# Side-chain swaps in an antibody against a type VI secretion system protein

Our target is a type VI secretion system protein from Alphaproteobacteria: MDSPVAVDLVFVMDADALQGVANLSAAQWFKDKGQLLLAYPTGLRVRSFELVPRRSLAYPLAAADEGVAALVFAHYPTPGTHRARVDRLKSVNVRLGRNAFTIEPGQ

Our starting binder is an antibody Fv: VH: QITLKESGPTLVKPTQTLTLTCTFSGFSLSSSDMEVSWIRQPPGKALEWLASILPENMIQNNPSLKSRLTVTKDTSKNQVVLTMTNMDPVDTATYYCARLVIGKNQTLYFDIWGQGTLVTVSS VL: DIQMTQSPSSLSTSVGDRVTITCRASQDINKYLAWYQQKPGKAPKLLIYAASTLQSGVASRFSGSGSGTDFTFTISSLQPEDVATYFCQQDFREPYTFGQGTKLEIK

Co-folded model of the target and the binder:
Amino acid sequence: MDSPVAVDLVFVMDADALQGVANLSAAQWFKDKGQLLLAYPTGLRVRSFELVPRRSLAYPLAAADEGVAALVFAHYPTPGTHRARVDRLKSVNVRLGRNAFTIEPGQ
Amino acid sequence: QITLKESGPTLVKPTQTLTLTCTFSGFSLSSSDMEVSWIRQPPGKALEWLASILPENMIQNNPSLKSRLTVTKDTSKNQVVLTMTNMDPVDTATYYCARLVIGKNQTLYFDIWGQGTLVTVSS
Amino acid sequence: DIQMTQSPSSLSTSVGDRVTITCRASQDINKYLAWYQQKPGKAPKLLIYAASTLQSGVASRFSGSGSGTDFTFTISSLQPEDVATYFCQQDFREPYTFGQGTKLEIK
Repeated sequence: MDSPVAVDLVFVMDADALQGVANLSAAQWFKDKGQLLLAYPTGLRVRSFELVPRRSLAYPLAAADEGVAALVFAHYPTPGTHRARVDRLKSVNVRLGRNAFTIEPGQ
Repeated sequence: QITLKESGPTLVKPTQTLTLTCTFSGFSLSSSDMEVSWIRQPPGKALEWLASILPENMIQNNPSLKSRLTVTKDTSKNQVVLTMTNMDPVDTATYYCARLVIGKNQTLYFDIWGQGTLVTVSS
Repeated sequence: DIQMTQSPSSLSTSVGDRVTITCRASQDINKYLAWYQQKPGKAPKLLIYAASTLQSGVASRFSGSGSGTDFTFTISSLQPEDVATYFCQQDFREPYTFGQGTKLEIK
């Protein structure tokens, strides 16, 4: 069983915040998270989870949610962006592999 | 009717590990899942959220306490278990378990609470 | 962390009176606020979530309003069974934080 991976669901509430985070890698997000939350005090809401590989995060995303975007960041140590945009889904299922994750529509 | 009840020691010595159990009635973890949180209240102070366990063993932790907390589910016993290491007198509080609800627009609130259990940490 | 400050700390009033309790957040939390009632020796009870949505089964004399930083909880006509401590909770950002409570008594 591999070490837990930090997974942040980031709900982006306005366009300024989206411009600030949409192109970040997970490495940049987790490094700068504290500063980004201070810079965008009303524009970012975060839900933080720890998951082990071969497990899934199944999380409800209602179509009527008020934000402009929703992003997933997974804190893998390997190279790669490790980011996905998920705001067009009814729910998100984040499936963790050893070195990367995939996004599957939920049921 | 779903009810939750906390159980565990009422007295713990400093540096010891606290283990608390939340037991469900009117609901079976073996047939479906439930989001559960641990929340404590030090005497005369505000409630403090500790941790939550969601389906698929997704864990949220209060960052200030993350290194001390472990939350697990035991579906065969219909229980959620909190473990908190290195207890200190400042951790004296009433400990609650509560059902977490994630609602529309990502609202989050606690709609069913246990009665709470007082844990005193002293020599 | 987002601090939640309630006012007043305690309140004593008469049956039939209108009761107003306020909760102030240290930053804009949109509408992400809940209100709870806790009677002595009993478990907390959810009354209101999303600032103004009444929980199912809760008496209509209870209401909530506000957004941003300033929130109000109202009992339109105080009843003897309303003697309790009332507290707010924000869910805009982790860690989720609570107000210190307002103790309500009847004269």

The site lies mostly along the target's strands. The heavy chain's CDR-H2 loop meets target F49, E50, L51 and L57, while CDR-H3 reaches target F11, R47, Y59 and E66. The light chain covers target R45, R47 and the region around P41.

Numbering runs sequentially along each chain, and binder residues are labelled heavy or light. All structures and binding outcomes here come from computational prediction, and none is measured. We compare each mutant with the incumbent, the best design so far.

## Heavy E56G

Heavy E56G, in CDR-H2, is predicted to strengthen binding. The glutamate rests against target S56, whereas glycine only grazes target L51 and S56. Elsewhere, light D91 gains a salt bridge to target R45. Perhaps a charge without a partner costs more here than its contact is worth. This mutant becomes the incumbent.

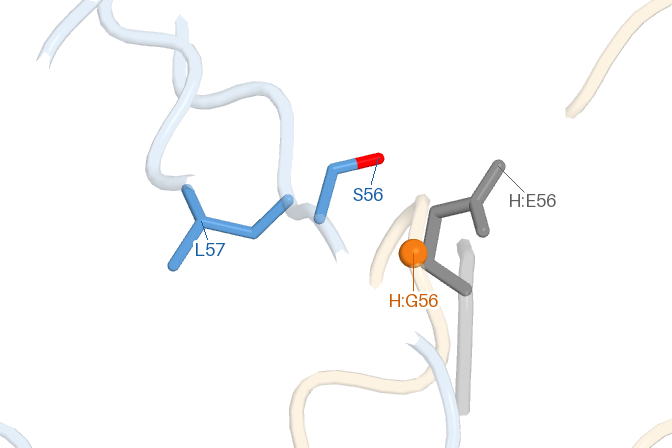
Heavy E56G beside target S56 and L57, with the old side chain gray, the new one orange and the target's residues blue. Only one of the repeated predictions is pictured each time, with dashes for its possible hydrogen bonds; the text follows the consensus of the predictions, so the two can differ.

## Heavy N105H

The heavy N105H mutant is modelled to bind about as tightly as the incumbent. In CDR-H3, the asparagine hydrogen-bonds with target D65 and E66. Histidine gives up those bonds but stays against E66, which suggests that they contribute little. We keep the asparagine.

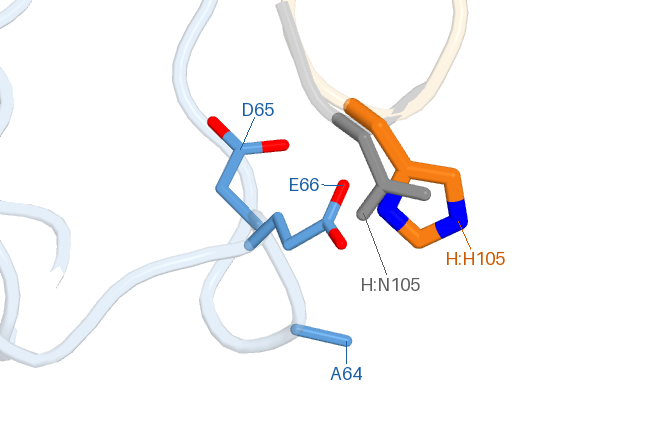
Heavy N105H with target A64, D65 and E66.

## Heavy G56K

When we evaluate heavy G56K, predicted binding suffers badly. Lysine reaches target S56 and A58, making more contact than glycine does, but light E94 loses its hold on target R47 and S48. An unpaired positive charge may be unwelcome here, possibly because target R55 is close. Glycine stays.

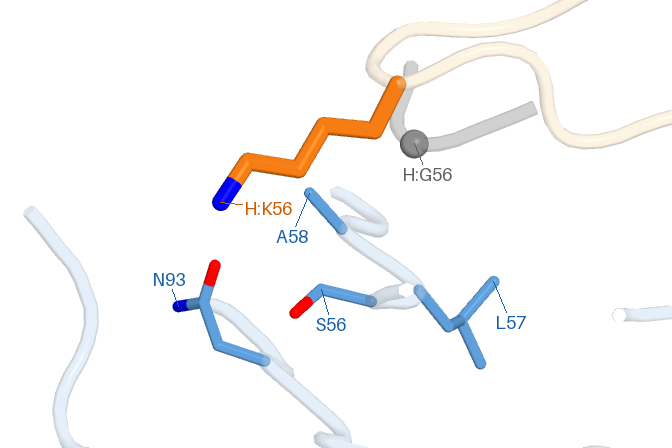
Heavy G56K with target S56, L57, A58 and N93.

## Heavy N57G

The computed call for heavy N57G is a gain. Locally, we only trade faint contact with target E50 and L51 for faint contact with R55. Farther away, target R47 gains a salt bridge from heavy E35 and a hydrogen bond from heavy Q60, which also bonds to the target S48 backbone. Heavy Q106 and light Y32 lose hydrogen bonds to target R47 and R45, respectively.

A second glycine may let CDR-H2 settle in a way that helps its neighbours. The incumbent now carries both glycines.

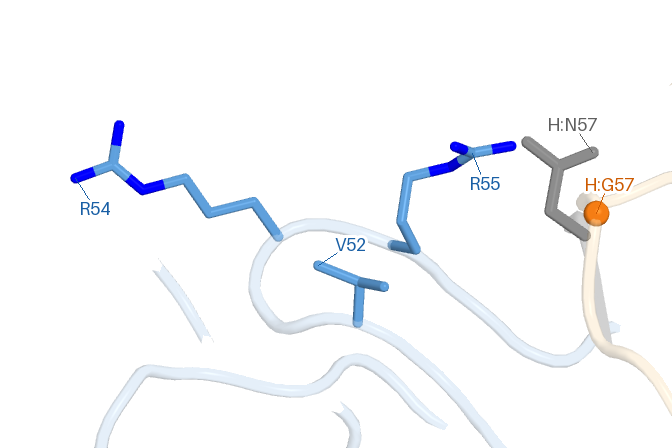
Heavy N57G near target V52, R54 and R55.

## Heavy I102A

With heavy I102A, the modelled complex weakens. This CDR-H3 isoleucine lies against the rings of target Y59 and P60, a natural match for a branched hydrocarbon. Alanine scarcely reaches Y59, so lost nonpolar contact is the likely cost. We keep the isoleucine.

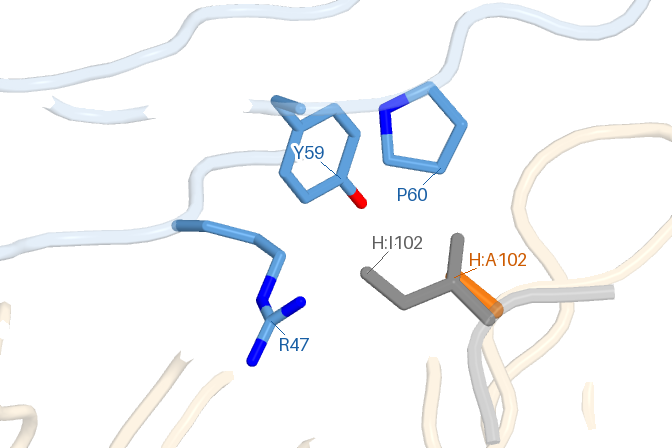
Heavy I102A with target R47, Y59 and P60.

## Heavy L108F

Between the incumbent and heavy L108F, the prediction favors neither. Leucine and phenylalanine both lean on target R47 from CDR-H3. Arginine offers a hydrocarbon stem and a flat face as well as a charge, and apparently either residue can cover it. Heavy Q60 loses its bond to the target S48 backbone without evident cost. Leucine stays.

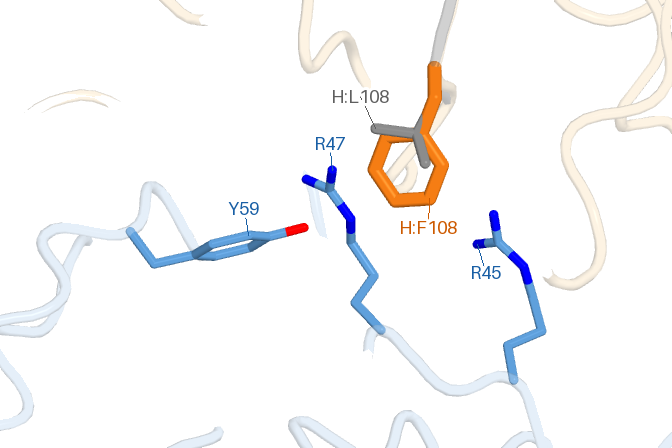
Heavy L108F with target R45, R47 and Y59.

## Heavy N105F

Heavy N105F leaves predicted binding about where it is. In this incumbent, the asparagine only brushes target R45 and A64. Phenylalanine contacts target D65 and forms a main-chain hydrogen bond with A63, while heavy Q106 loses its packing against target Y59. These changes may cancel, and we leave the swap behind.

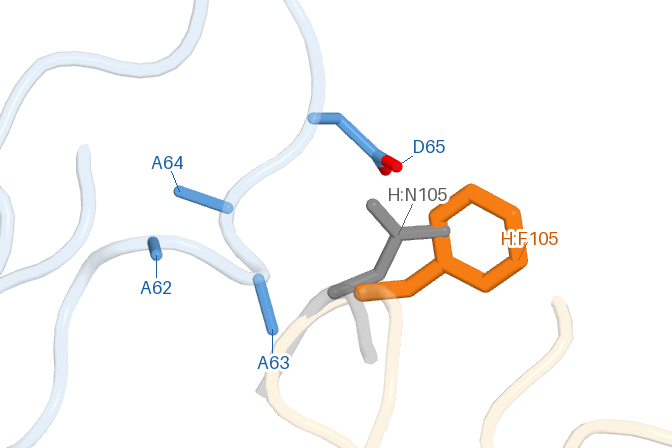
Heavy N105F alongside target A62, A63, A64 and D65.

## Heavy Q60Y

The heavy Q60Y mutant is predicted to bind far less tightly than the incumbent. Glutamine hydrogen-bonds to target R47 and the S48 backbone while touching F49. Tyrosine retains R47 and F49 but drops S48. Heavy I59 also loses its main-chain bond with target E50, and heavy Q106 loosens from target Y59 and P60. The ring may be too bulky for its neighbours to stay seated, so we keep glutamine.

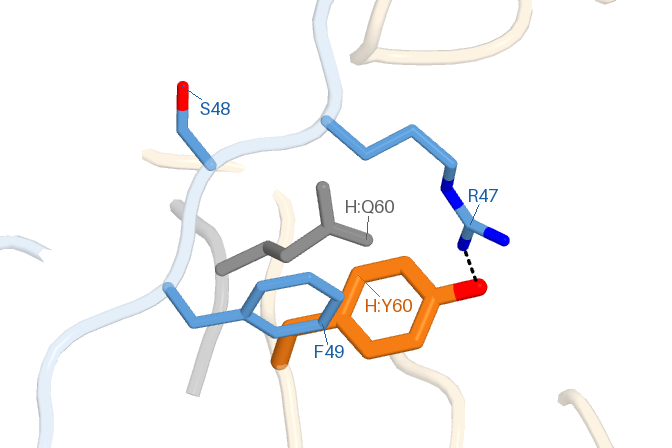
Heavy Q60Y with target R47, S48 and F49.

## Light R93K

Turning to light R93K, we find that it hurts computed binding severely. This CDR-L3 arginine hydrogen-bonds to the backbone of target L37, Y40, P41 and L44, and nestles against L37 and P41. Lysine manages only a glancing contact with target R45, and a new salt bridge from heavy K104 to target E66 does not compensate.

Since the charge is unchanged, what probably matters is arginine's broad guanidinium group, which can serve several carbonyls at once. Arginine stays.

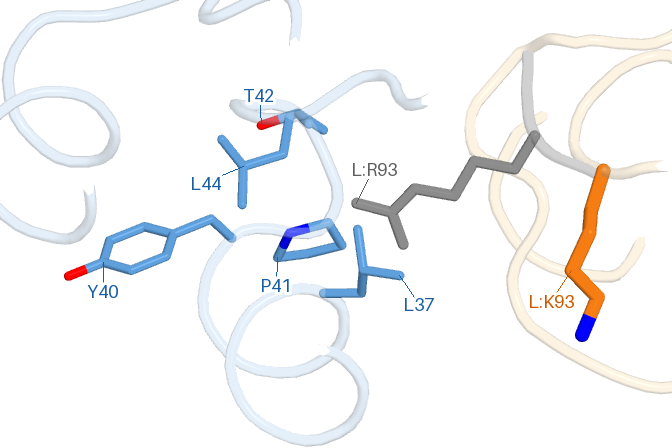
Light R93K with target L37, Y40, P41, T42 and L44.

## Heavy Q60F

The predicted verdict on heavy Q60F is a large loss. The mutant cannot be placed reliably on the target, so we have no new contacts to read. Phenylalanine cannot make glutamine's side-chain hydrogen bonds, but tyrosine bonds to target R47 and also fares poorly, which points to ring bulk as a shared problem. The incumbent stands.

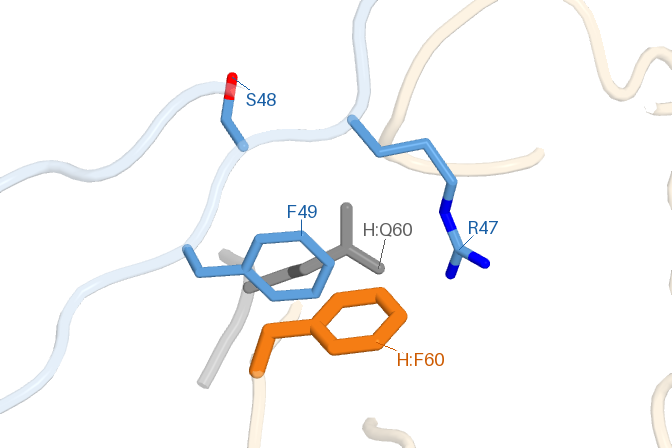
Heavy Q60F, shown with target R47, S48 and F49.

## Heavy E35D

Owing to heavy E35D, the complex is expected to weaken. This CDR-H1 glutamate forms a salt bridge with target R47. Aspartate, one carbon shorter, makes no lasting contact with the target, and heavy Q60 loses its bonds to target R47 and S48. The charge seems useful only if it can reach, and we keep glutamate.

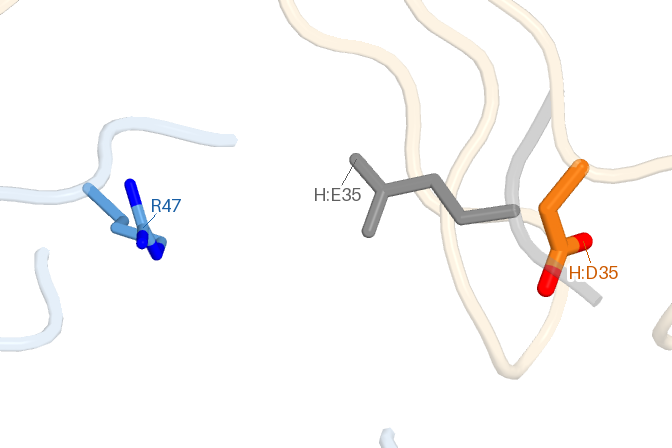
Heavy E35D with target R47.

## Heavy Q106P

Of the incumbent and heavy Q106P, the better predicted binder is the incumbent, by a wide margin. Proline preserves contact with target F11 and Y59, along with a backbone bond to R45. However, it lacks the amide that bonds to target Y59 and the P60 backbone. Target R47 also loses its links to heavy E35 and light Y96. Both the missing amide and a stiffened CDR-H3 could contribute. Glutamine stays.

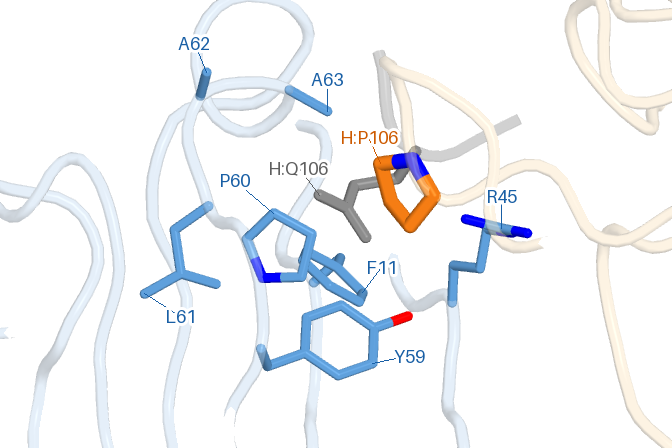
Heavy Q106P among target F11, R45, Y59 and P60 through A63.

## Heavy G56L

Back in CDR-H2, heavy G56L leaves modelled binding essentially unchanged. Glycine's backbone bond to target R55 gives way to leucine's contact with target S56 and A58. Lysine touches those same residues and fares much worse, although in an earlier incumbent. That suggests charge matters more than size here. We retain glycine.

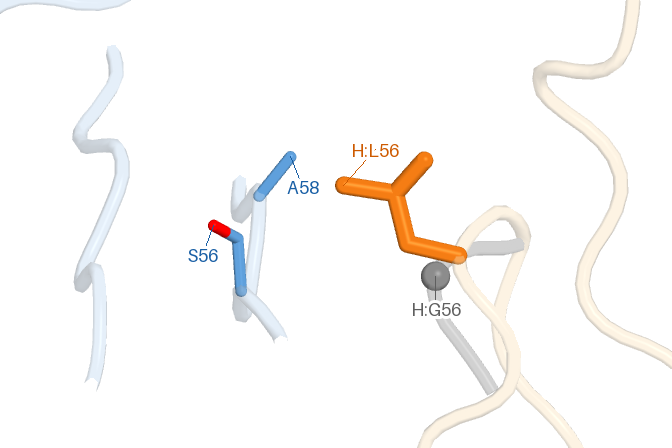
Heavy G56L with target S56 and A58.

## Heavy L108T

The heavy L108T mutant binds less tightly than the incumbent in the prediction. Threonine replaces leucine's nonpolar contact with a hydrogen bond to target R47. That arginine picks up bonds to the backbones of heavy Q106 and light D91, but loses heavy E35 and Q60. A larger nonpolar neighbour, whether leucine or phenylalanine, may hold it in a better position. Leucine stays.

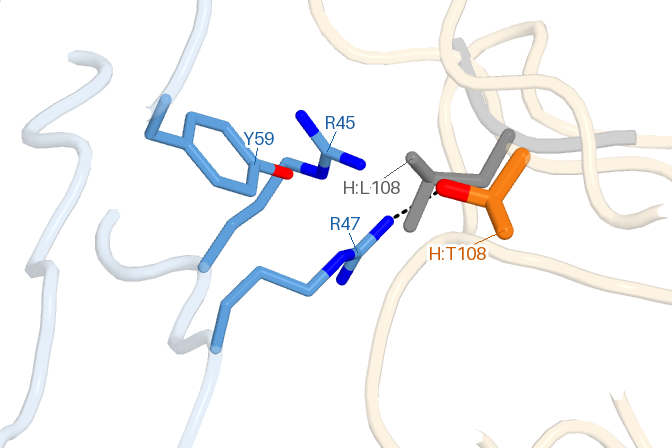
Heavy L108T with target R45, R47 and Y59.

## Heavy G56A

On evaluation, heavy G56A neither helps nor hurts predicted binding. Alanine skims target R55 and S56 without glycine's backbone bond to R55. As with leucine, an uncharged side chain is tolerated and that bond looks dispensable. The incumbent is unchanged.

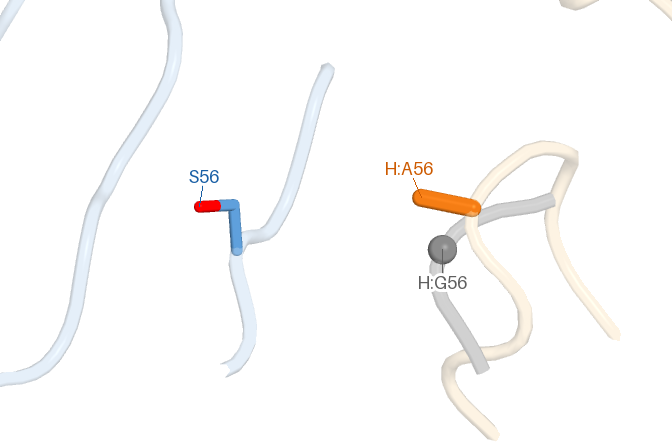
Heavy G56A beside target S56.

## Heavy M58A

For heavy M58A, the computed result is a gain. Methionine sits on the hydrophobic patch of target F49, L51 and L57, and alanine touches the very same residues, so the contacts do not explain the improvement. Possibly a methyl group fits without the cost of immobilizing a long, flexible chain. This mutant becomes the incumbent.

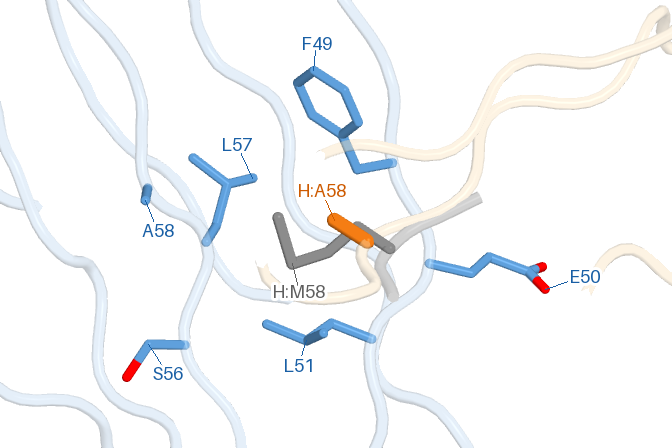
Heavy M58A with target F49, E50, L51 and L57.

## Heavy I102V

With heavy I102V, the complex is predicted to hold about as well as before. Valine keeps isoleucine's contacts with target Y59 and P60, and heavy L54 gains contact with target L57. Unlike alanine, valine seems large enough to cover this surface. With no advantage to the swap, we keep isoleucine.

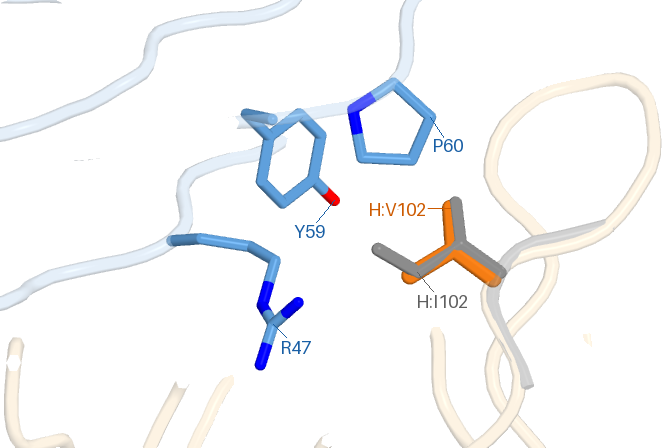
Heavy I102V with target R47, Y59 and P60.

## Light R93K alongside heavy A58

Between the present incumbent and its light R93K mutant, the prediction favors the incumbent. Lysine finds no stable contact, giving up the backbone bonds to target L37, Y40, P41 and L44, and heavy A58 loses touch with target L57. Again, charge alone appears insufficient, and arginine stays.

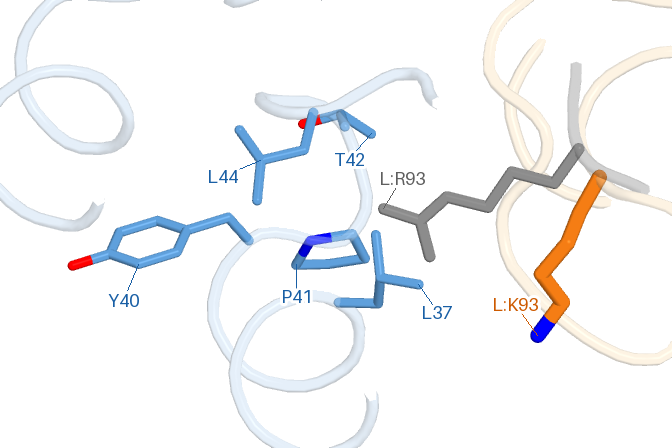
Light R93K beside target L37, Y40, P41, T42 and L44.

## Heavy E56G, N57G and M58A together

Our best design overall carries these three adjacent CDR-H2 swaps. It is predicted to bind far better than the start, with a confidently modelled interface.

Here is its sequence: VH: QITLKESGPTLVKPTQTLTLTCTFSGFSLSSSDMEVSWIRQPPGKALEWLASILPGGAIQNNPSLKSRLTVTKDTSKNQVVLTMTNMDPVDTATYYCARLVIGKNQTLYFDIWGQGTLVTVSS VL: DIQMTQSPSSLSTSVGDRVTITCRASQDINKYLAWYQQKPGKAPKLLIYAASTLQSGVASRFSGSGSGTDFTFTISSLQPEDVATYFCQQDFREPYTFGQGTKLEIK

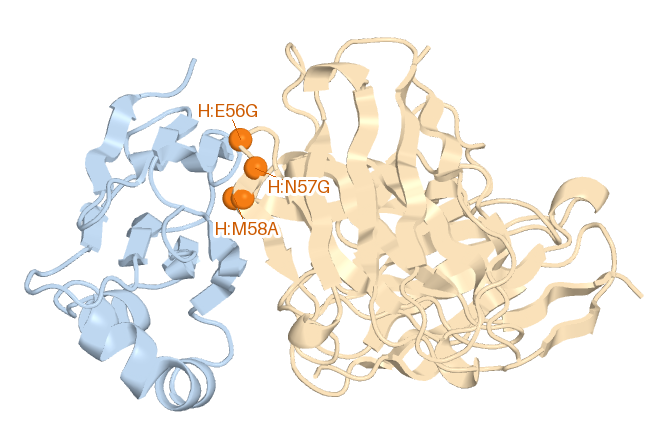
The whole final complex, with the target pale blue, the binder pale orange and heavy E56G, N57G and M58A as orange spheres.

So what does this target want? The predictions favor polar side chains of particular shape and reach: arginine at light 93 for the backbone around target P41, glutamine at heavy 106 for target Y59 and P60, and glutamate at heavy 35 with glutamine at heavy 60 for target R47.

They also favor nonpolar cover, with leucine or phenylalanine at heavy 108 and isoleucine or valine at heavy 102. In CDR-H2, they prefer an uncharged residue at heavy 56, glycine at heavy 57 and alanine at heavy 58. Heavy 105 tolerates asparagine, histidine or phenylalanine.

By the same predictions, we should avoid charge at heavy 56, aromatic rings at heavy 60, proline at heavy 106, and trimming heavy 102 to alanine or heavy 108 to threonine. Even swaps that conserve charge, aspartate at heavy 35 and lysine at light 93, are expected to weaken binding.